Substitutions in a minibinder against a proline racemase family protein

The starting design is a 65-residue minibinder modelled against a proline racemase family protein from Amycolatopsis acididurans. Its first two strands pair with the target's N-terminal strand, while its later strands cover a neighbouring, largely hydrophobic surface. All structures and binding outcomes here are computed predictions, not assay measurements.

Target: MRSRLQYSVIDAHSAGAPARVVVAGAPRVSGATMAEIRATYEREHDDVRKFLMYEPRGFSEMCGSILMPPCDSRADFGIVFIETGGWMTMCGAGTIGAATVVVETGMVAAVEPVTTVTFDTPAGLVVAEVEVANGAVQGVTIENVPSFLYQADLAVEVPGHGTVSVDIAYGGNFYAIAPVSAFGLSVIPEHTAQLAEAARRVRDAVNKAVTVEHPTEGPAGPIPLVILAEDEPESDGAYRN

Starting design: RRFSFPVFFKNDNSNLAEKVDIDPEKGEITIYYYYVDEDGEKSRIKSTITYDKDTQEIDEELEEL

Predicted structure:
């Protein structure tokens, strides 16, 4: 069939990296939740992500998304996010790009001064408030999904560093938090290479030790993100990657 | 904000749309591009993309011109 020989995409260009919105050609995947659909794409159709996001068609800073019917009928669209690094549960830039596309093309009828578009994401429902003036999108505001601590003080054996105490948190994607001092490092530019290696070792060790699942949305896949944090989460409160 | 409309053939290089018509009143996107088959034969394709709010599906209809 000729319609299945291609991907039809709309690349939305803004001040940041372009957002790639796939509107046709992706394989149809069934599931009860968007988290299940994302997991099936990751398991069975990872070639789609690689084809669209790797050079020469894509690049490492690009956020991609695939529009589809929502699992929750309260949403206007289902959406799954793709990047060179994997199948993400949420992407703010990708949601903004998708909302811009569907309003400016008239898939969602524009309402001034604000058009609401609801996406069913693997991270839950996300409402985009699309500012419209004179028929054109002026900006998009999203509210992120609820953040929470998933597991605290998980003892993880990290090769070369012994047992490291790790927290797992959720803020649209799962991420591991480990103290940077466990690696004899500080969050400074001189330690960039060592910080990157330490982060990879923590990610691999944590993913070997646990499987995470969102309490209401379901499967989330391997933990994609690690934050190496300064030991004192006091008045500063900042975490750095 | 600007859009570009790449059409990616699953076994070939990308192609850019020759022409794109957007009708926001109808919610209809029409993309004209060339498709080159396995034998090197070139066809002009009209893709019409619509969204059905009742089924919540994006449909693409292809027509060889």
């Amino acid at each position: 069939m000729r319609s299945r020989l291609q991907y039809s995409v709309i690349d939305a260009h803004s001040a940041g990296a372009p957002a790639r919105v796939v509107v046709a050609g992706a394989p149809r995947v069934s599931g009860a939740t968007m988290a299940e659909i994302r997991a099936t794409y990751e398991r069975e159709h990872d070639d789609v992500r690689k084809f669209l996001m790797y050079e020469p068609r894509g690049f490492s800073e690009m956020c991609g998304s695939i529009l589809m019917p929502p699992c929750d009928s309260r949403a206007d669209f289902g959406i799954v996010f793709i990047e060179t690094g994997g199948w993400m549960t949420m992407c703010g830039a990708g949601t903004i790009g998708a909302a811009t596309v569907v309003v400016e093309t008239g898939m969602v009828a524009a309402v001034e001064p604000v058009t609401t578009v609801t996406f069913d994401t693997p991270a839950g429902l996300v409402v985009a408030e699309v500012e419209v003036a004179n028929g054109a999108v002026q900006g998009v505001t999203i509210e992120n999904v609820p953040s929470f601590l998933y597991q605290a003080d998980l003892a993880v054996e990290v090769p070369g560093h012994g047992t490291v105490s790790v927290d797992i948190a959720y803020g649209g994607n799962f991420y591991a938090i480990a103290p940077v001092s466990a690696f004899g490092l500080s969050v400074i530019p001189e330690h960039t290479a060592q910080l990157a290696e330490a982060a990879r070792r923590v990610r691999d060790a944590v993913n070997k030790a646990v499987t995470v699942e969102h309490p209401t949305e379901g499967p989330a896949g391997p933990i994609p993100l690690v934050i190496l944090a300064e030991d004192e989460p006091e008045s500063d409160g900042a975490y750095r990657n | 904000r600007r859009f570009s409309f790449p059409v990616f053939f699953k076994n070939d290089n990308s192609n850019l749309a020759e022409k794109v018509d957007i009708d926001p009143e109808k919610g209809e996107i029409t993309i004209y591009y060339y498709y080159v088959d396995e034998d090197g034969e070139k066809s002009r394709i009209k893709s019409t993309i619509t969204y059905d709010k009742d089924t919540q599906e994006i449909d693409e209809e292809l027509e060889e011109l």

Target residues are labelled as such; all others belong to the binder. Each variant derives from the template, the best design so far.

1. Y33E + Y51L replaces tyrosines that hydrogen-bond to target Q6 and the target D76 backbone, respectively. The variant is predicted to bind far worse. No reliable pose emerges, and losing either ring or its hydrogen bond could be responsible.

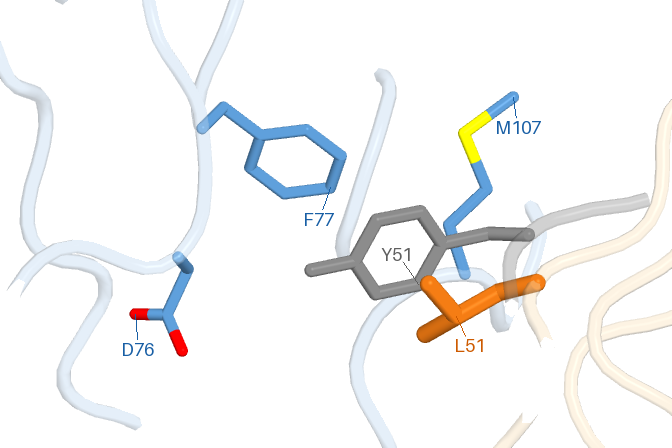
Y51L overlaid on the earlier pose (old side chain gray, new orange), with target D76, F77 and M107 in blue. In every panel, a dashed line is a polar contact in that particular model; some don't hold up in repeat predictions, and the text doesn't count them.

2. Y51W + E64D changes Y51, which also rests on target F77 and M107, and E64, salt-bridged to target R2. The predicted effect on binding is a reduction. W51 keeps the packing but loses the hydrogen bond, and D64 makes no lasting contact; either polar loss may matter.

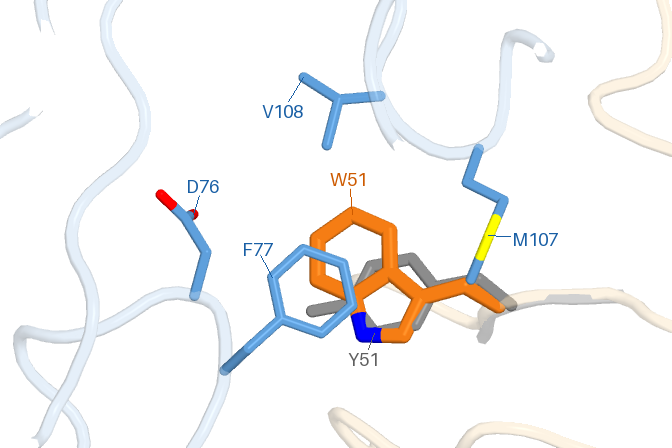
Y51W with target D76, F77, M107 and V108.

3. S47N + Q56K alters S47, which lacks stable target contacts, and Q56, which touches target P70 and hydrogen-bonds to the target backbone at S73 and A75. The modelled interaction becomes stronger, and this variant becomes the template. K56 keeps those contacts and N47 only grazes target Q6 and S8, leaving the gain unexplained.

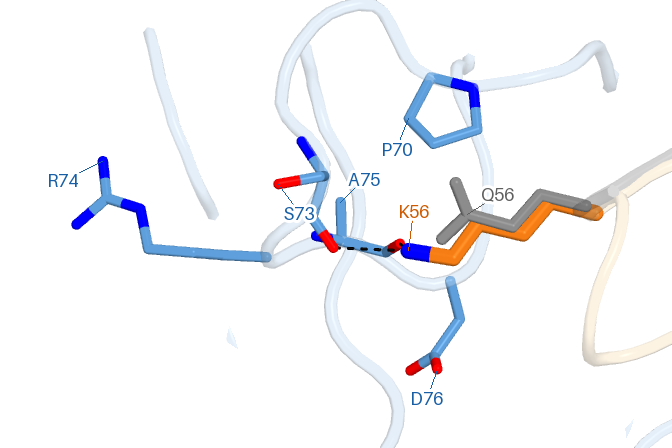
Q56K with target P70, S73, A75 and D76.

4. F8Y + E57Q changes F8, nestled among target Y7, V9, R20, F51, L52 and R57, and E57, salt-bridged to target R28. The predicted complex stays about as stable. Y8 trades some packing for hydrogen bonds to target R20 and R57, while Q57 loses the bridge. These effects may be small or may cancel.

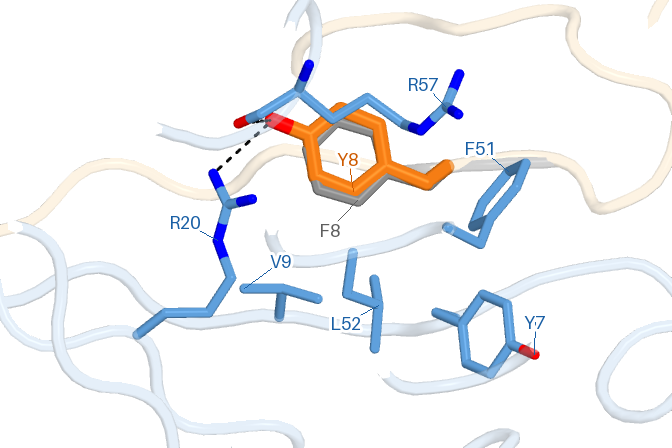
F8Y among target Y7, R20, F51 and R57.

5. K10Y + K56G replaces the loop residue K10, hydrogen-bonded to the target backbone at R4, L5 and G25, and K56, beside target P70. The pair sharply reduces predicted binding. Without a dependable pose, the cause is uncertain; tyrosine may fit poorly where the flexible K10 lay.

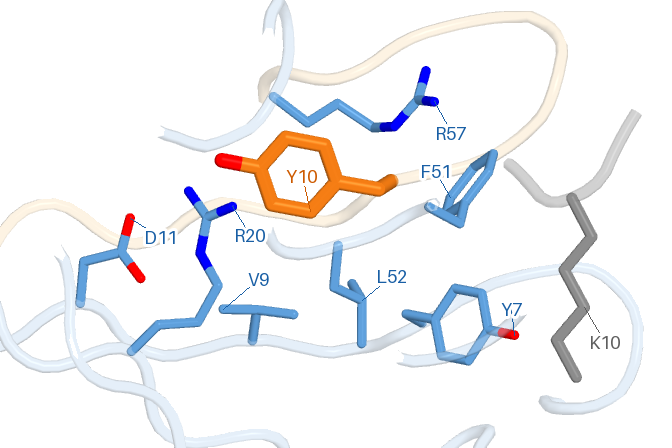
K10Y overlaid on the earlier pose, with target Y7, F51 and R57.

6. S4T + D12G changes S4, hydrogen-bonded to target D11 and H13, and D12, salt-bridged to target R57. The variant gains predicted affinity and becomes the template. T4 keeps its bonds and adds packing against target H13, while G12 gives up the bridge. Threonine's strand preference or glycine's backbone freedom could contribute.

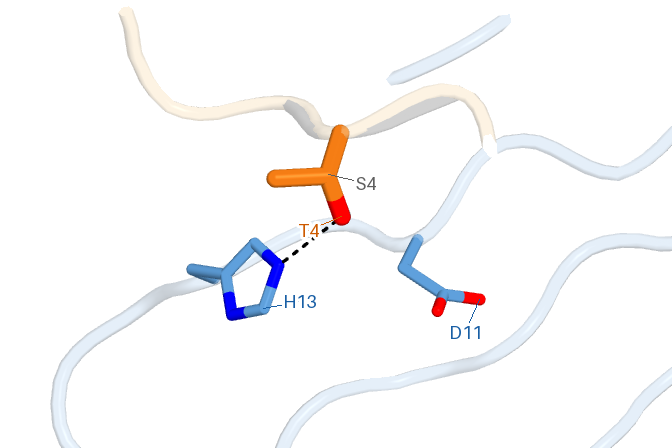
S4T with target D11 and H13.

7. F3L + F8L shrinks F3, which lies between target I10 and A12 and the target helix bearing V101, and F8, beside target Y7 and R20. The variant is predicted to bind about as well. Both leucines touch less of the target, but L8 retains its backbone pairing, suggesting that neither ring is essential.

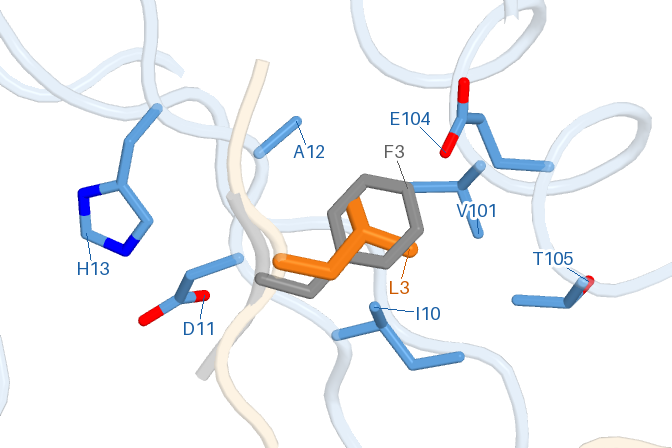
F3L with target I10, A12, V101 and E104.

8. F9Y + I29R alters F9, which brushes target L5, Q6 and F51, and I29, seated against target T105 and M107. The computed effect on binding is a reduction. Y9 rests on target Q6, whereas R29 makes only glancing contacts. A charge probably suits this largely nonpolar patch poorly.

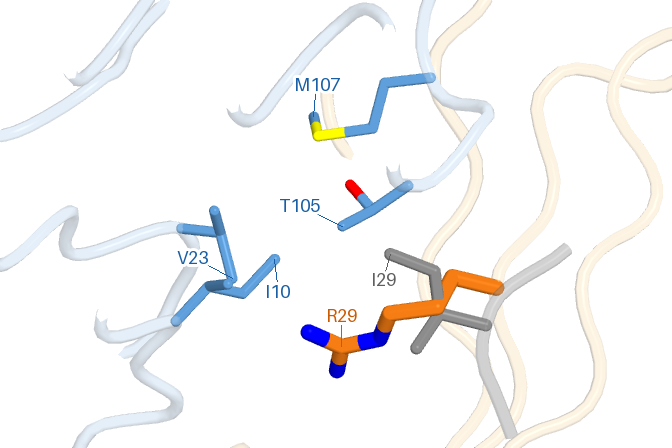
I29R with target I10, V23, T105 and M107.

9. Y51I + K56M replaces side chains that hydrogen-bond to the target backbone, Y51 at target D76 and K56 at target S73 and A75. Relative to the template, the predicted interaction is weaker. Both replacements still pack, but neither can donate those bonds, which may explain the loss.

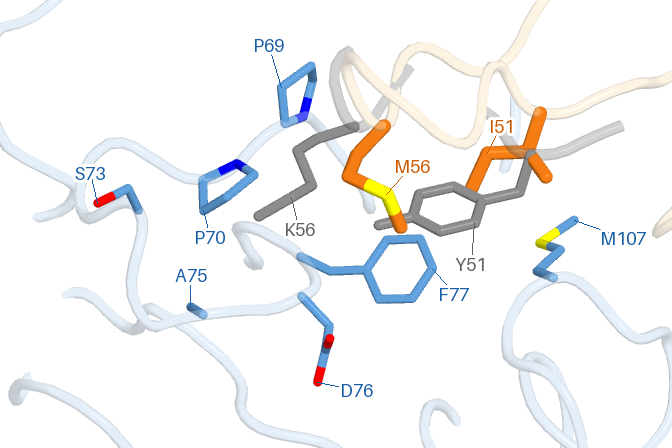
Y51I and K56M with target P70, S73, A75, D76 and F77.

10. F3H + K10Y changes both ends of the paired segment, where F3 meets target I10 and A12 and K10 lies along target R4 to Y7. The modelled complex weakens. The pose shifts: H3 replaces R2 opposite target H13, F5 replaces T4 opposite target D11, and Y10 touches only target Q6. Either substitution might unsettle the strand register.

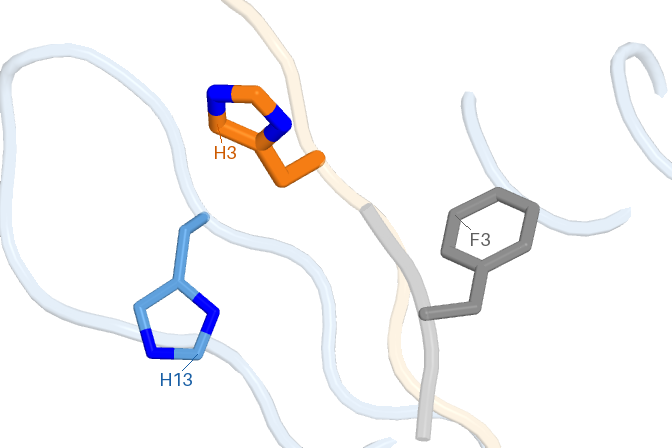
F3H with target H13, the old binder overlaid on the new pose.

11. P6E + G12D replaces P6, resting on target V9 and D11, and G12, which skims target F51 and R57. The pair reduces predicted binding. E6 gains a backbone bond to target V9 and a salt bridge to target R20 but approaches the like-charged target D11, and D12 does not recover its bridge. Repulsion or glycine's loss may outweigh the gains.

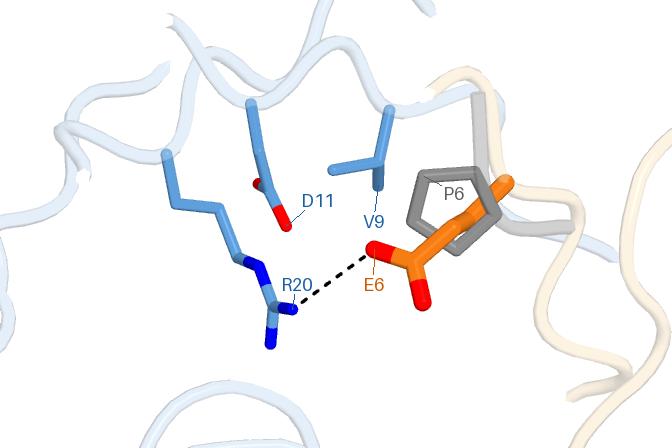
P6E with target V9, D11 and R20.

12. F9Q + I58Y changes the lightly engaged F9 and also I58, which sits against target V23, L67 and F77. The variant loses much predicted affinity. Q9 remains peripheral, while Y58 contacts target L67 and M107, leaving target V23 and F77. The ring may be too bulky here, although Q9 could also contribute.

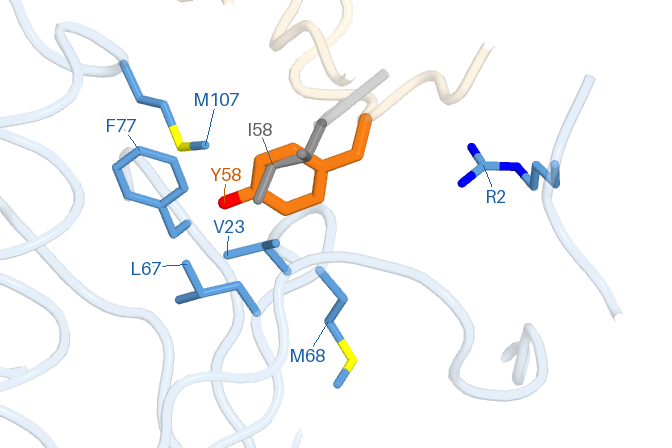
I58Y with target V23, L67, F77 and M107.

13. E57L + I58D replaces E57, paired with target R28, and I58, on the hydrophobic patch around target L67. The variant is predicted to bind far worse. No trustworthy pose results; burying aspartate among nonpolar side chains is a plausible cause.

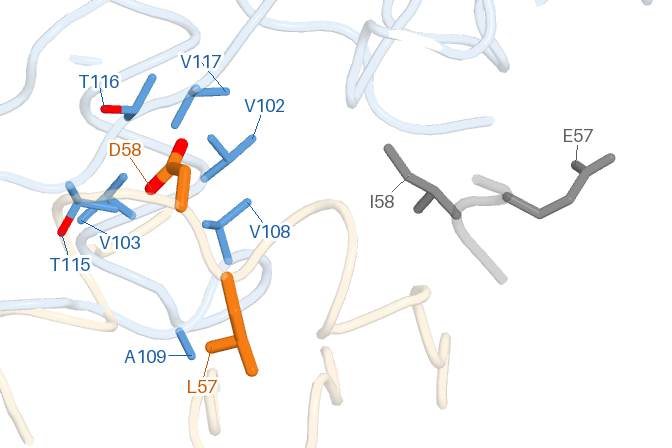
E57L and I58D overlaid on the earlier pose, with target V102, V103 and V108.

14. F3Y + K56G alters F3, which reaches target E104, and K56, bonded to target S73 and A75. The predicted effect on binding is neutral. Y3 hydrogen-bonds to target E104 but packs less widely, and G56 loses the lysine's bonds. Either those bonds are dispensable or Y3 compensates.

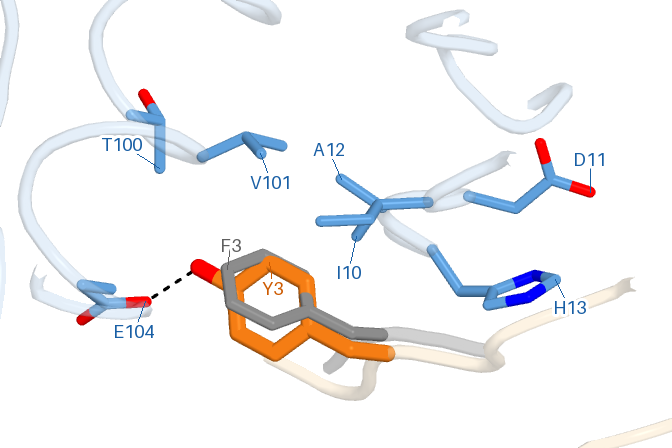
F3Y with target A12, V101 and E104.

15. Y33I + I45P replaces Y33, bonded to target Q6, and I45, which has no persistent target contact. The modelled interaction becomes weaker. I33 scarcely reaches target Q6, and P45 touches target M1. The lost hydrogen bond may matter, as may proline's disruption of the binder's fifth strand.

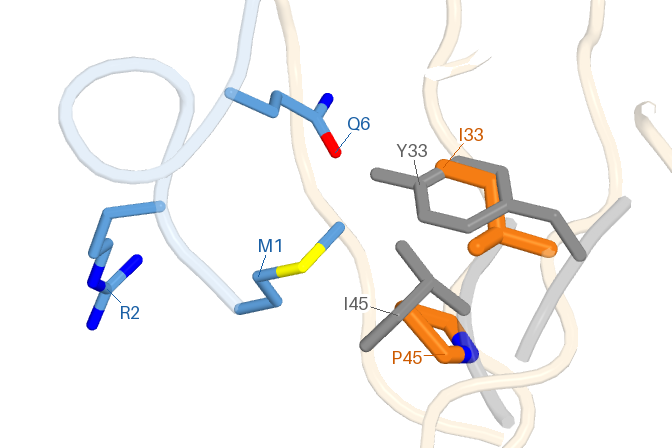
Y33I and I45P with target M1, R2 and Q6.

16. F3L + K10E changes F3, between the target's strand and helix, and K10, bonded to target R4, L5 and G25. The predicted complex holds about as before. L3 retains target I10 and A12, and E10 keeps the backbone pairing with target L5. That pairing may matter more than a positive charge.

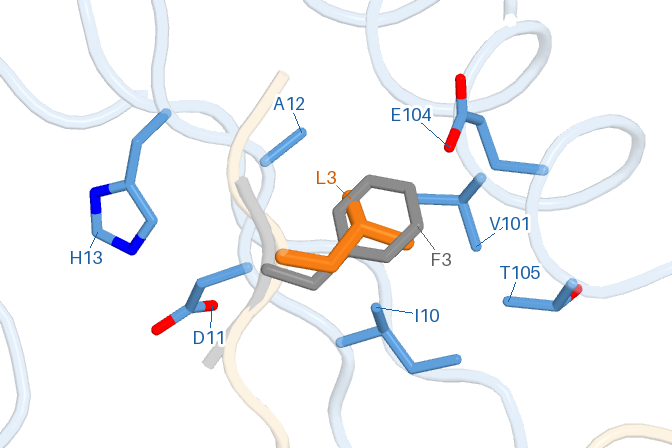
F3L with target I10, A12, V101 and T105.

17. T4F + K56G replaces T4, bonded to target D11 and H13, and K56, bonded to target S73 and A75. The pair reduces predicted binding. F4 keeps its backbone pairing but loses the hydrogen bond to target H13, and G56 makes little contact. Since K56G is tolerated alongside F3Y, T4F is the likelier cause, though it is not isolated.

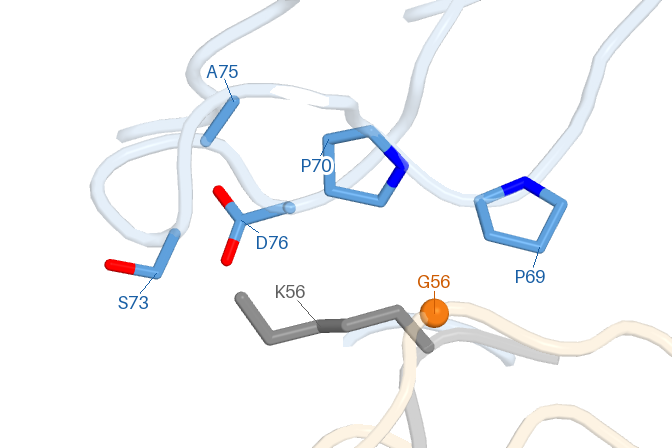
K56G with target P70, S73, A75 and D76.

18. I22V + E57D shortens I22, against target T105, and E57, against target R28 and P69. The variant keeps roughly the same predicted affinity. V22 still meets target T105, while D57 loses the salt bridge, again suggesting that it contributes little.

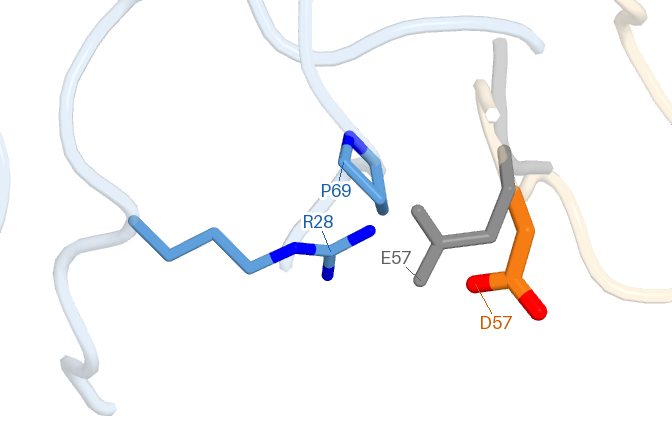
E57D with target R28 and P69.

The best design is variant 6, carrying S4T + D12G + S47N + Q56K. It is predicted to bind far better than the starting design, with a confidently modelled interface.

Final design: RRFTFPVFFKNGNSNLAEKVDIDPEKGEITIYYYYVDEDGEKSRIKNTITYDKDTKEIDEELEEL

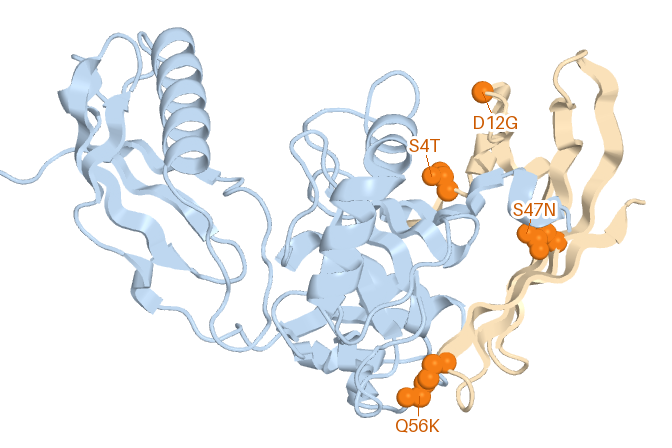
The final complex, with the target pale blue, the binder pale orange and side chains that differ from the start as orange spheres.

The predictions favor a binder that pairs its backbone in register with the target, through positions 2, 4, 8 and 10 opposite target H13, D11, Y7 and L5. Side-chain preferences are inferences, because every variant combines substitutions. Position 4 appears to suit a small hydroxyl-bearing residue, with threonine best in combination with G12. Isoleucines at 29 and 58 suit the hydrophobic surface, and tyrosines at 33 and 51 combine packing with hydrogen bonds to target Q6 and D76. N47 and K56 are favored together.

There is apparent room for leucine or tyrosine at 3 and 8, glutamate at 10, valine at 22, and glutamine or aspartate at 57. The predictions argue against charge at 29 or 58, aromatic bulk at 4, 10 or 58, an acid at 6 beside target D11, and removing the hydrogen-bonding tyrosines.